# Nanobody Recognition of a Glutaredoxin Surface: Mutations at the Interface

The surface considered here is a patch where one helix of the target lies near a strand and its neighboring loop. It is rich in acidic side chains, with a tryptophan and a few small residues among them. The target is a glutaredoxin from Actinomycetota, and the sequence shown may be one domain of it. Glutaredoxins are small proteins that carry out thiol-disulfide exchange. The binder is a nanobody, a single antibody domain of 114 residues. All structures and binding effects below were computed, not measured, so whether any of these designs really binds is unknown.

Target sequence: MHKVTVYTRSGCGLCVTAEQDVERICGELGVEWEVVDVDTDPELRAEYGDRVPVIAIDGKEHGYWRVEEERFRAALV

Starting nanobody sequence: QVQLVESGGGLVQAEGSLRLSCLVSGDIFSDASLGWYRQAPGKQREFVARIGAYGIISYADSVRGRFTISKDNSKKTLYLQMGSLQPEDTAVYYCRLNYRGDYWGQGTQVTVSS

The predicted pose of the binder on its target:
């Protein structure tokens, strides 16, 4: 079973859109997902802070800034 | 610190009903993704139902039509109305809150006897 993580931070408009897309698509597919604030961990801030939102699947970066729906769905089958 | 406290579990006969509650301390309730999970002995924890942060409600296929998730923002409480209960629904039920981090309750036991 896959798990999706969305790396975000406060005040990020693109993050809201990505979170909404992940919520909708993962809800339809029955896929587990979570949202993580990069500012809670210095390593996450260093890795992702300049590129939020970052979408990871099973701990591996899948994409950033936006959810590419067809590509995202294909990775979760 | 955010705390989640489940209640409403217990022993019920098959075809019975129970309502679970999850009281959340803290100000993040309204903005969070909220859900119920369950774990039967010897099995992995499994998804039951969720209300996402943006209002999308999802159910596991095994409970669709029998369970209803809802919330009351003013009481900071998440609910799971469970109907038509079967022995297979026997599990510890956990409340989950996700808001830029993940929080879990300690669980409430539901036991359905035949």
């Amino acid at each position: 079973m896959h798990k999706v993580t969305v790396y975000t931070r406060s005040g990020c408009g693109l993050c809201v859109t990505a979170e909404q897309d992940v919520e909708r698509i993962c809800g339809e597919l029955g896929v587990e997902w979570e949202v993580v604030d990069v500012d809670t961990d210095p390593e996450l801030r260093a890795e992702y802070g300049d590129r939020v939102p970052v979408i990871a699947i099973d701990g591996k970066e899948h994409g950033y800034w936006r959810v590419e729906e067809e590509r995202f769905r294909a990775a979760l089958v | 610190q955010v705390q989640l406290v489940e209640s409403g579990g217990g022993l019920v006969q098959a075809e019975g009903s129970l309502r679970l509650s999850c009281l959340v301390s803290g100000d993040i309730f309204s903005d969070a993704s909220l859900g119920w999970y369950r774990q039967a002995p010897g099995k992995q924890r499994e998804f039951v139902a969720r209300i996402g942060a943006y209002g999308i409600i999802s159910y596991a296929d095994s409970v669709r039509g029998r369970f209803t998730i809802s919330k009351d923002n003013s009481k900071k409480t998440l609910y799971l109305q469970m109907g038509s209960l079967q022995p297979e629904d026997t599990a510890v039920y956990y409340c989950r809150l996700n808001y830029r981090g993940d929080y879990w309750g300690q669980g409430t036991q539901v036991t359905v006897s035949s």

Residues are numbered sequentially along each chain, so nanobody positions do not follow the usual antibody schemes. In the starting model, the binder's CDR2 lay over the target's helix. Y54 packed on V16, E19, Q20 and E23, and also hydrogen-bonded to E19. The backbones of A53, Y54, G55 and I56 all hydrogen-bonded to E23. The binder's CDR3 met the strand, where N98 reached V35 and R100 paired with D37. R50 and R96 formed salt bridges with the target's E32. This starting design was the first reference, and each variant below was compared with the reference of its moment.

Variant 1. The mutations were A32S, I56G and G101R. In the reference, A32 had no steady contact with the target. I56 packed on the target's E23 and R24, and G101 made a backbone-to-backbone hydrogen bond with V35. The combination was computed to be unfavorable, by a plain margin, so the reference stayed. The model gave no trustworthy placement for the new side chains. One likely factor is that glycine at 56 has no side chain to cover E23 and R24, though the three mutations were not separated.

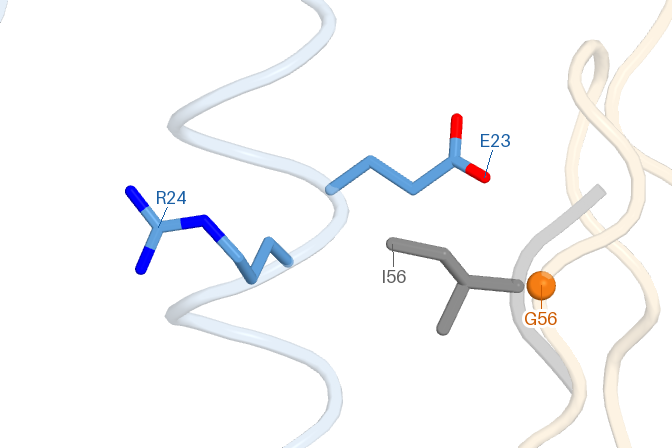
Close-up of I56G laid onto the earlier design's pose near the target's E23 and R24, with the old side chain gray, the new one orange and the target's residues blue. In every panel, a dashed line is a polar contact in that particular model; a bond that most other predictions lack is treated as absent in the text.

Variant 2. Y54V, G55R and I56Y changed three neighbors in CDR2. Y54 supplied the broad packing on the helix, G55 gave a backbone hydrogen bond to E23, and I56 packed on E23 and R24. Together these mutations were expected to reduce affinity by a large amount, and none was kept. No new contacts could be read with confidence. Valine lacks the aromatic ring that had covered V16, E19, Q20 and E23, which may account for part of the loss.

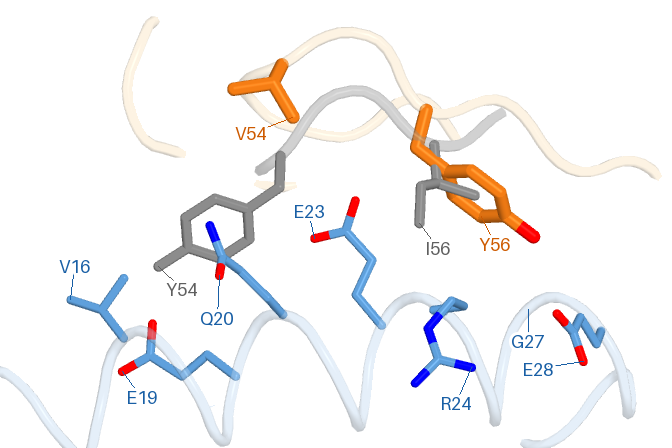
Close-up of Y54V and I56Y laid onto the earlier design's pose, with the target's V16, E19, Q20, E23 and R24 among the residues drawn.

Variant 3. A53I, G55R and S58A were also CDR2 mutations. The backbones of A53 and G55 each hydrogen-bonded to the target's E23, while S58 only brushed G27. The result was computed to be unfavorable, plainly though not drastically, and the reference was retained. The predicted arrangement was too uncertain to interpret. Arginine is far bulkier than glycine, so crowding at 55 is a plausible cause, but the contacts do not establish it.

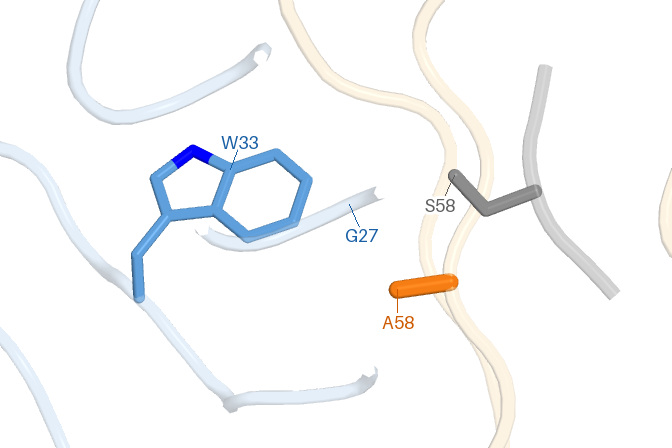
Close-up of S58A near the target's G27 and W33.

Variant 4. This variant joined G52K and Y54L in CDR2 with R100Y in CDR3. G52 came only marginally near the target's E23, Y54 packed on the helix, and R100 held a salt bridge with D37 and a hydrogen bond to S10. The set was expected to reduce affinity greatly, so all three mutations were dropped. Its contacts could not be assigned reliably. Tyrosine carries no positive charge to pair with D37, which probably contributed.

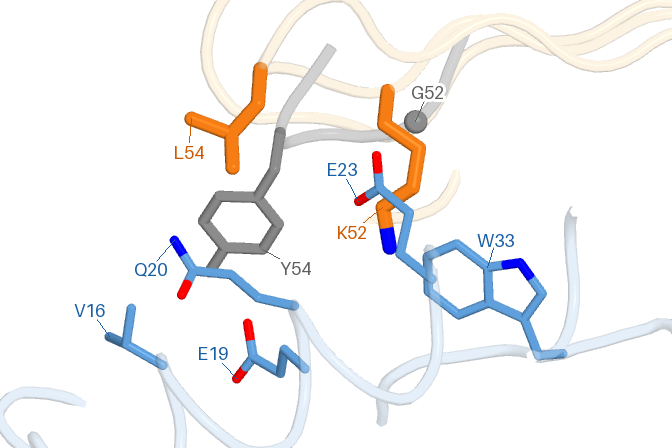
Close-up of G52K and Y54L laid onto the earlier design's pose, with the target's V16, E19, Q20, E23 and W33.

Variant 5. S58Y and N98M were made together. S58 had little contact beyond a light touch on the target's G27. N98 packed on E34, and its side chain hydrogen-bonded to the backbone of V35. The pair was computed to be strongly unfavorable, and the reference did not change. The model offered no dependable new contacts. Methionine cannot replace the polar amide of asparagine in a hydrogen bond, a likely cost at 98. The share owed to S58Y remains unknown.

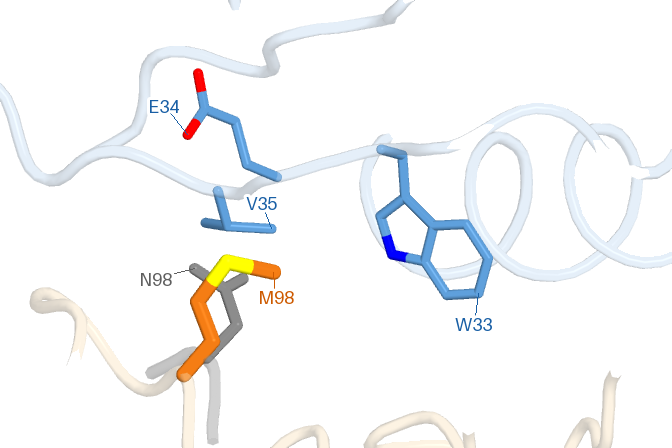
Close-up of N98M near the target's W33, E34 and V35.

Variant 6. Y54L and R100M altered one residue at each end of the interface. Y54 packed on the target's V16, E19, Q20 and E23 and hydrogen-bonded to E19, while R100 contacted S10 and D37. A large reduction in affinity was expected, and neither mutation was carried forward. The new side chains had no well-defined positions. Both replacements are uncharged and non-aromatic, so the loss of the ring, of the charge facing D37, or of both could be responsible.

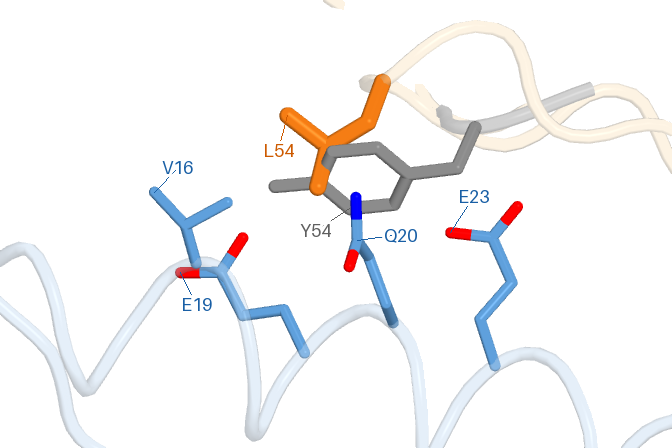
Close-up of Y54L near the target's V16, E19, Q20 and E23.

Variant 7. I56T, I57T and N98M were combined. I56 packed on the target's E23 and R24, I57 had no steady contact, and N98 engaged E34 and V35. The outcome was computed to be highly unfavorable, leaving the reference in place. Once more, the predicted contacts were not reliable enough to describe. The missing polar group at 98 again offers a reasonable partial explanation, but the two threonines cannot be excluded.

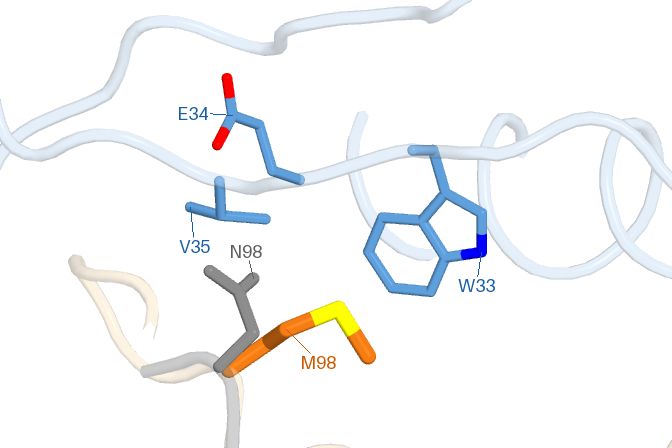
Close-up of N98M laid onto the earlier design's pose near the target's W33, E34 and V35.

Variant 8. G52R added a positive charge in CDR2, and D102E lengthened an acidic side chain in CDR3. G52 sat at the edge of contact with the target's E23, and D102 lay close to E34, a residue of like charge. The two together were expected to reduce affinity by a wide margin, so the reference was kept. No clear interface emerged from the model. Glutamate keeps the negative charge of aspartate and so would not be expected to relieve repulsion from E34. The contacts do not explain the size of the loss.

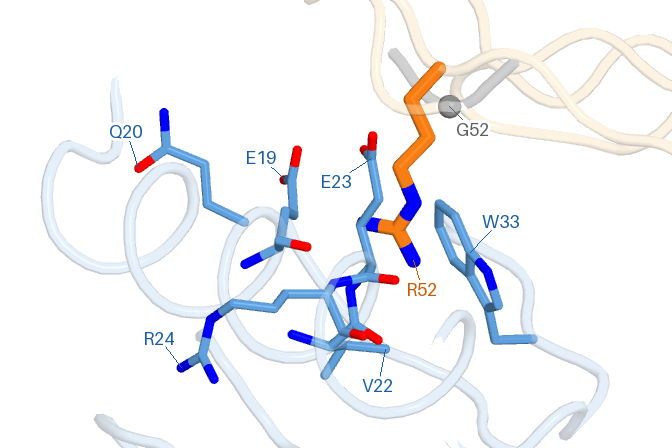
Close-up of G52R laid onto the earlier design's pose, with the target's E19, Q20, E23, R24 and W33 among the residues drawn.

Variant 9. G52Y, Y54L and I56T reshaped CDR2. G52 scarcely met the target's E23, Y54 covered much of the helix, and I56 packed on E23 and R24. The variant was computed to be unfavorable to a large degree, and its mutations were set aside. New contacts could not be resolved. Leucine is greasy but not aromatic, so it may be a poor substitute for the ring at 54. A tyrosine at 52 did not visibly compensate.

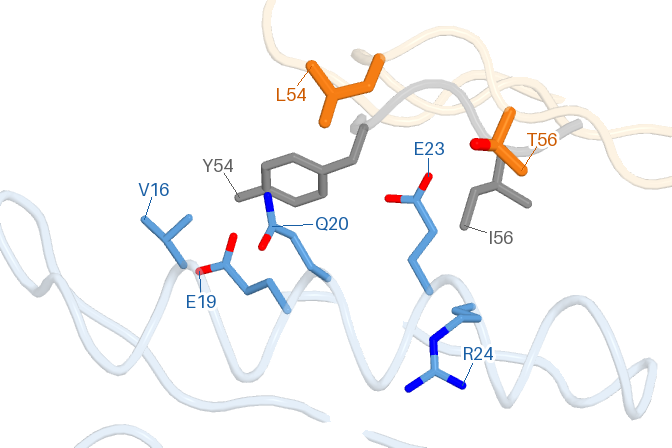
Close-up of Y54L and I56T laid onto the earlier design's pose, with the target's V16, E19, Q20, E23 and R24.

Variant 10. R50K, S58T and N98Q were introduced together. R50 formed a salt bridge with the target's E32 and packed on W33, S58 lightly touched G27, and N98 packed on E34 and hydrogen-bonded to the backbone of V35. The set was computed to be favorable, by a plain margin, and all three mutations entered the new reference. K50 hydrogen-bonded to the backbone of W33 and still packed on that residue. T58 packed on G27, G30 and W33 and hydrogen-bonded to W33, while Q98 kept the bond to V35. F47 gained packing on E32, but R96 lost its salt bridge with E32, R100 its packing on D37, and G101 its hydrogen bond with V35. Threonine's extra methyl group probably helped it pack, although the gain cannot be assigned to one mutation.

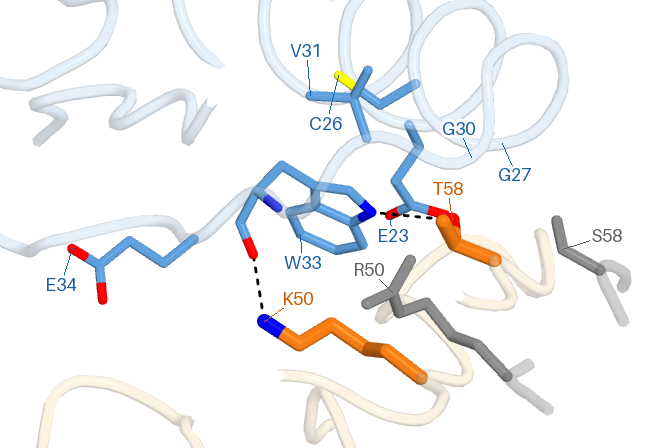
Close-up of R50K and S58T, with the target's E23, G27, G30, W33 and E34 among the residues drawn.

Variant 11. Y54F and I56Y were made in the new reference. Y54 packed on the target's V16, E19, Q20 and E23 and hydrogen-bonded to E19; I56 packed on E23 and R24. The pair was expected to enhance affinity greatly, and both mutations were carried forward. F54 kept the packing and the backbone hydrogen bond to E23 but gave up the bond to E19. Y56 preserved the contacts of I56, and T58 gained a hydrogen bond to the backbone of G27. Phenylalanine retains the aromatic ring, which may be why losing the hydroxyl was tolerated. The modest change in contacts does not explain so large a gain.

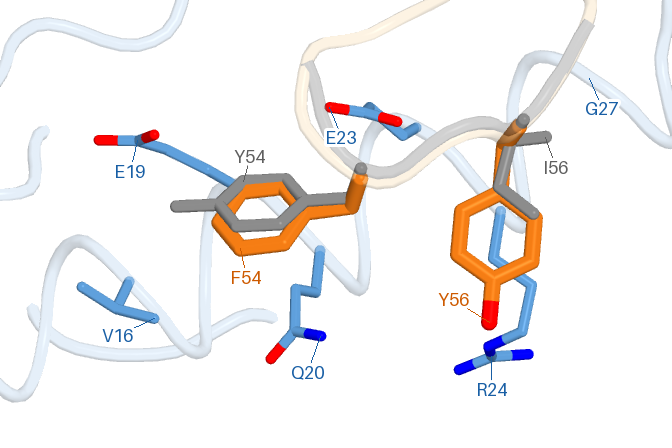
Close-up of Y54F and I56Y, with the target's V16, E19, Q20, E23 and R24 among the residues drawn.

Variant 12. Y56I and T58I placed isoleucine at two CDR2 positions. Y56 packed on the target's E23 and R24, while T58 packed on G27, G30 and W33 and hydrogen-bonded to W33 and to the backbone of G27. The variant was computed to be severely unfavorable, so the reference held. The model did not settle on usable new contacts. Isoleucine has no hydroxyl, so it could not replace the hydrogen bonds of T58; the effect of Y56I was not isolated.

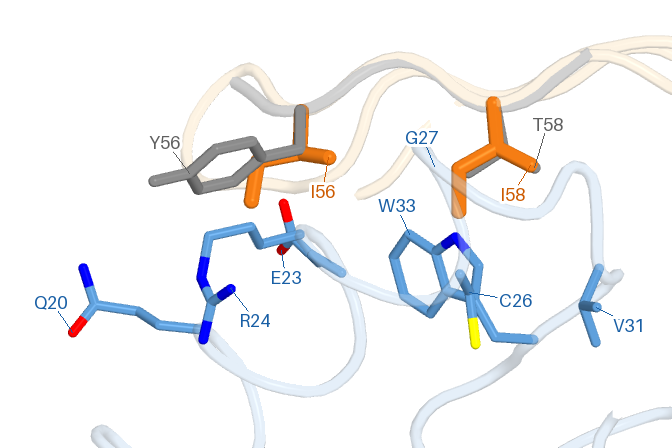
Close-up of Y56I and T58I laid onto the earlier design's pose, with the target's E23, R24, G27 and W33 among the residues drawn.

Variant 13. A53Y and Q98K were tested as a pair. A53 offered a backbone hydrogen bond to the target's E23, and the side chain of Q98 hydrogen-bonded to the backbone of V35. The change was computed to be essentially neutral, and the reference was left as it was. Y53 kept the bond to E23 and packed on W33 and V35. K98 kept the bond to V35 and added a salt bridge with E34, as its positive charge allows. Hydrogen bonds were lost from Y37 to E32, from T58 to G27 and from R100 to S10, and these losses may have offset the gains.

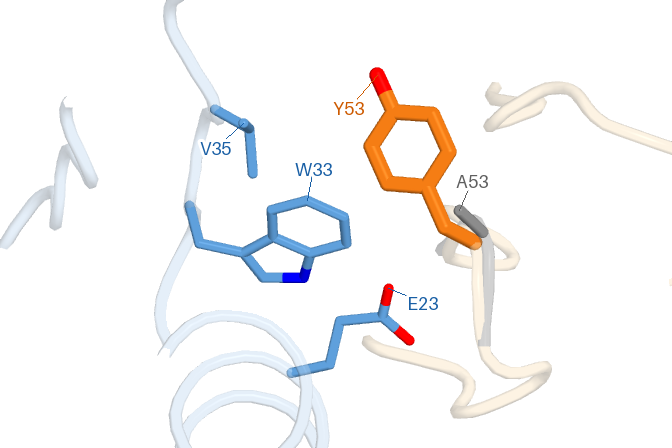
Close-up of A53Y near the target's E23, W33 and V35.

Variant 14. A53E, F54P and Y56H changed three CDR2 residues. The backbones of all three hydrogen-bonded to the target's E23; F54 also packed across the helix, and Y56 on E23 and R24. The combination was expected to reduce affinity by a large amount, and nothing was carried over. No convincing set of new contacts was predicted. Proline has no aromatic ring to take over the packing of F54, a probable contributor, though the other two mutations may also have mattered.

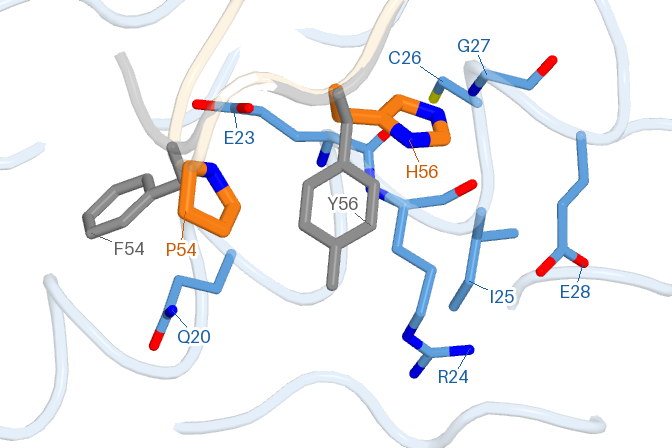
Close-up of F54P and Y56H laid onto the earlier design's pose, with the target's Q20, E23, R24 and G27 among the residues drawn.

Variant 15. G52M and A53D in CDR2 were joined by R100I in CDR3. G52 made only slight contact with the target's E23 and W33, A53 gave its backbone hydrogen bond to E23, and R100 bonded to S10 and paired with D37. The variant was computed to be very unfavorable, and the reference remained. Where the new side chains would sit was unclear. Isoleucine cannot form the salt bridge that R100 made with D37, which is one likely part of the loss.

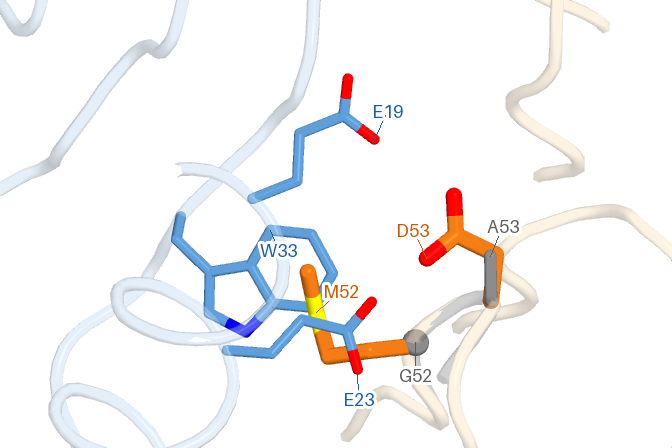
Close-up of G52M and A53D laid onto the earlier design's pose, with the target's E19, E23 and W33.

Variant 16. K50R, Y56T and T58S were all in CDR2. K50 packed on the target's W33 and hydrogen-bonded to its backbone, Y56 packed on E23 and R24, and T58 contacted G27, G30 and W33. A large reduction in affinity was expected, so the reference was unchanged. R50 reproduced the contacts of K50. T56 packed only on E23, with hydrogen bonds from both its backbone and its side chain, while S58 did little more than graze G27 and W33. Serine lacks threonine's methyl group, which could explain the weaker packing at 58.

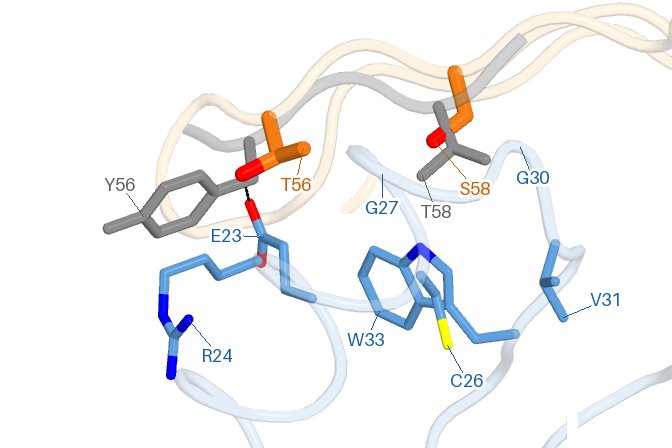
Close-up of Y56T and T58S, with the target's E23, R24, G27, G30 and W33 among the residues drawn.

The best design overall was therefore the reference set by variant 11. It differed from the start by R50K, Y54F, I56Y, S58T and N98Q, and was computed to be far more favorable. Its interface was predicted with moderate confidence. In that model S33 also packed on the target's W33, and R96 formed a salt bridge with E34.

Best nanobody sequence: QVQLVESGGGLVQAEGSLRLSCLVSGDIFSDASLGWYRQAPGKQREFVAKIGAFGYITYADSVRGRFTISKDNSKKTLYLQMGSLQPEDTAVYYCRLQYRGDYWGQGTQVTVSS

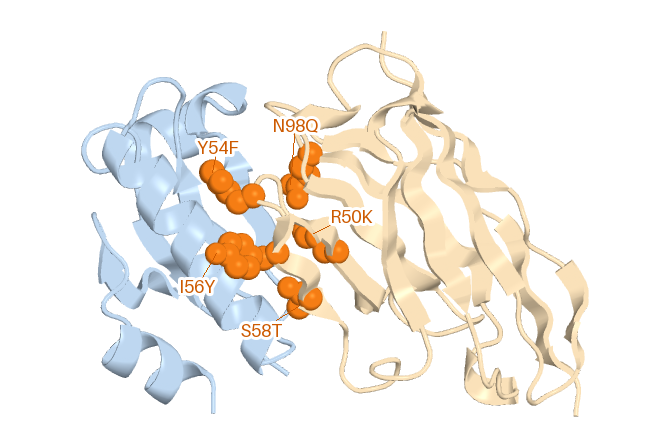
The whole complex, with the target pale blue, the binder pale orange and the side chains that differ from the start shown as orange spheres.

What does this target want from a binder? The predictions favor an aromatic residue at 54, lying over V16, E19, Q20 and E23. Phenylalanine served in the best design, and valine, leucine and proline appeared only in variants computed to be much worse. At 56 they favor tyrosine, although it could not rescue a variant that also carried Y54V and G55R. At 58 they favor threonine, small enough to pack near G27 and G30 and able to hydrogen-bond.

On the strand side, position 98 appears to need a polar side chain that can reach the backbone of V35. Glutamine was kept, lysine was part of a neutral pair, and methionine occurred in two strongly unfavorable variants. Position 100 seems to call for arginine, whose charge suits D37. Position 50 can contact W33 as lysine or arginine, but no variant separated the two.

The predictions advise against bulk at 52 and 55, where every replacement of glycine came out worse, and against acidic residues at 53, close to E23. These cautions are provisional, because every variant combined at least two mutations.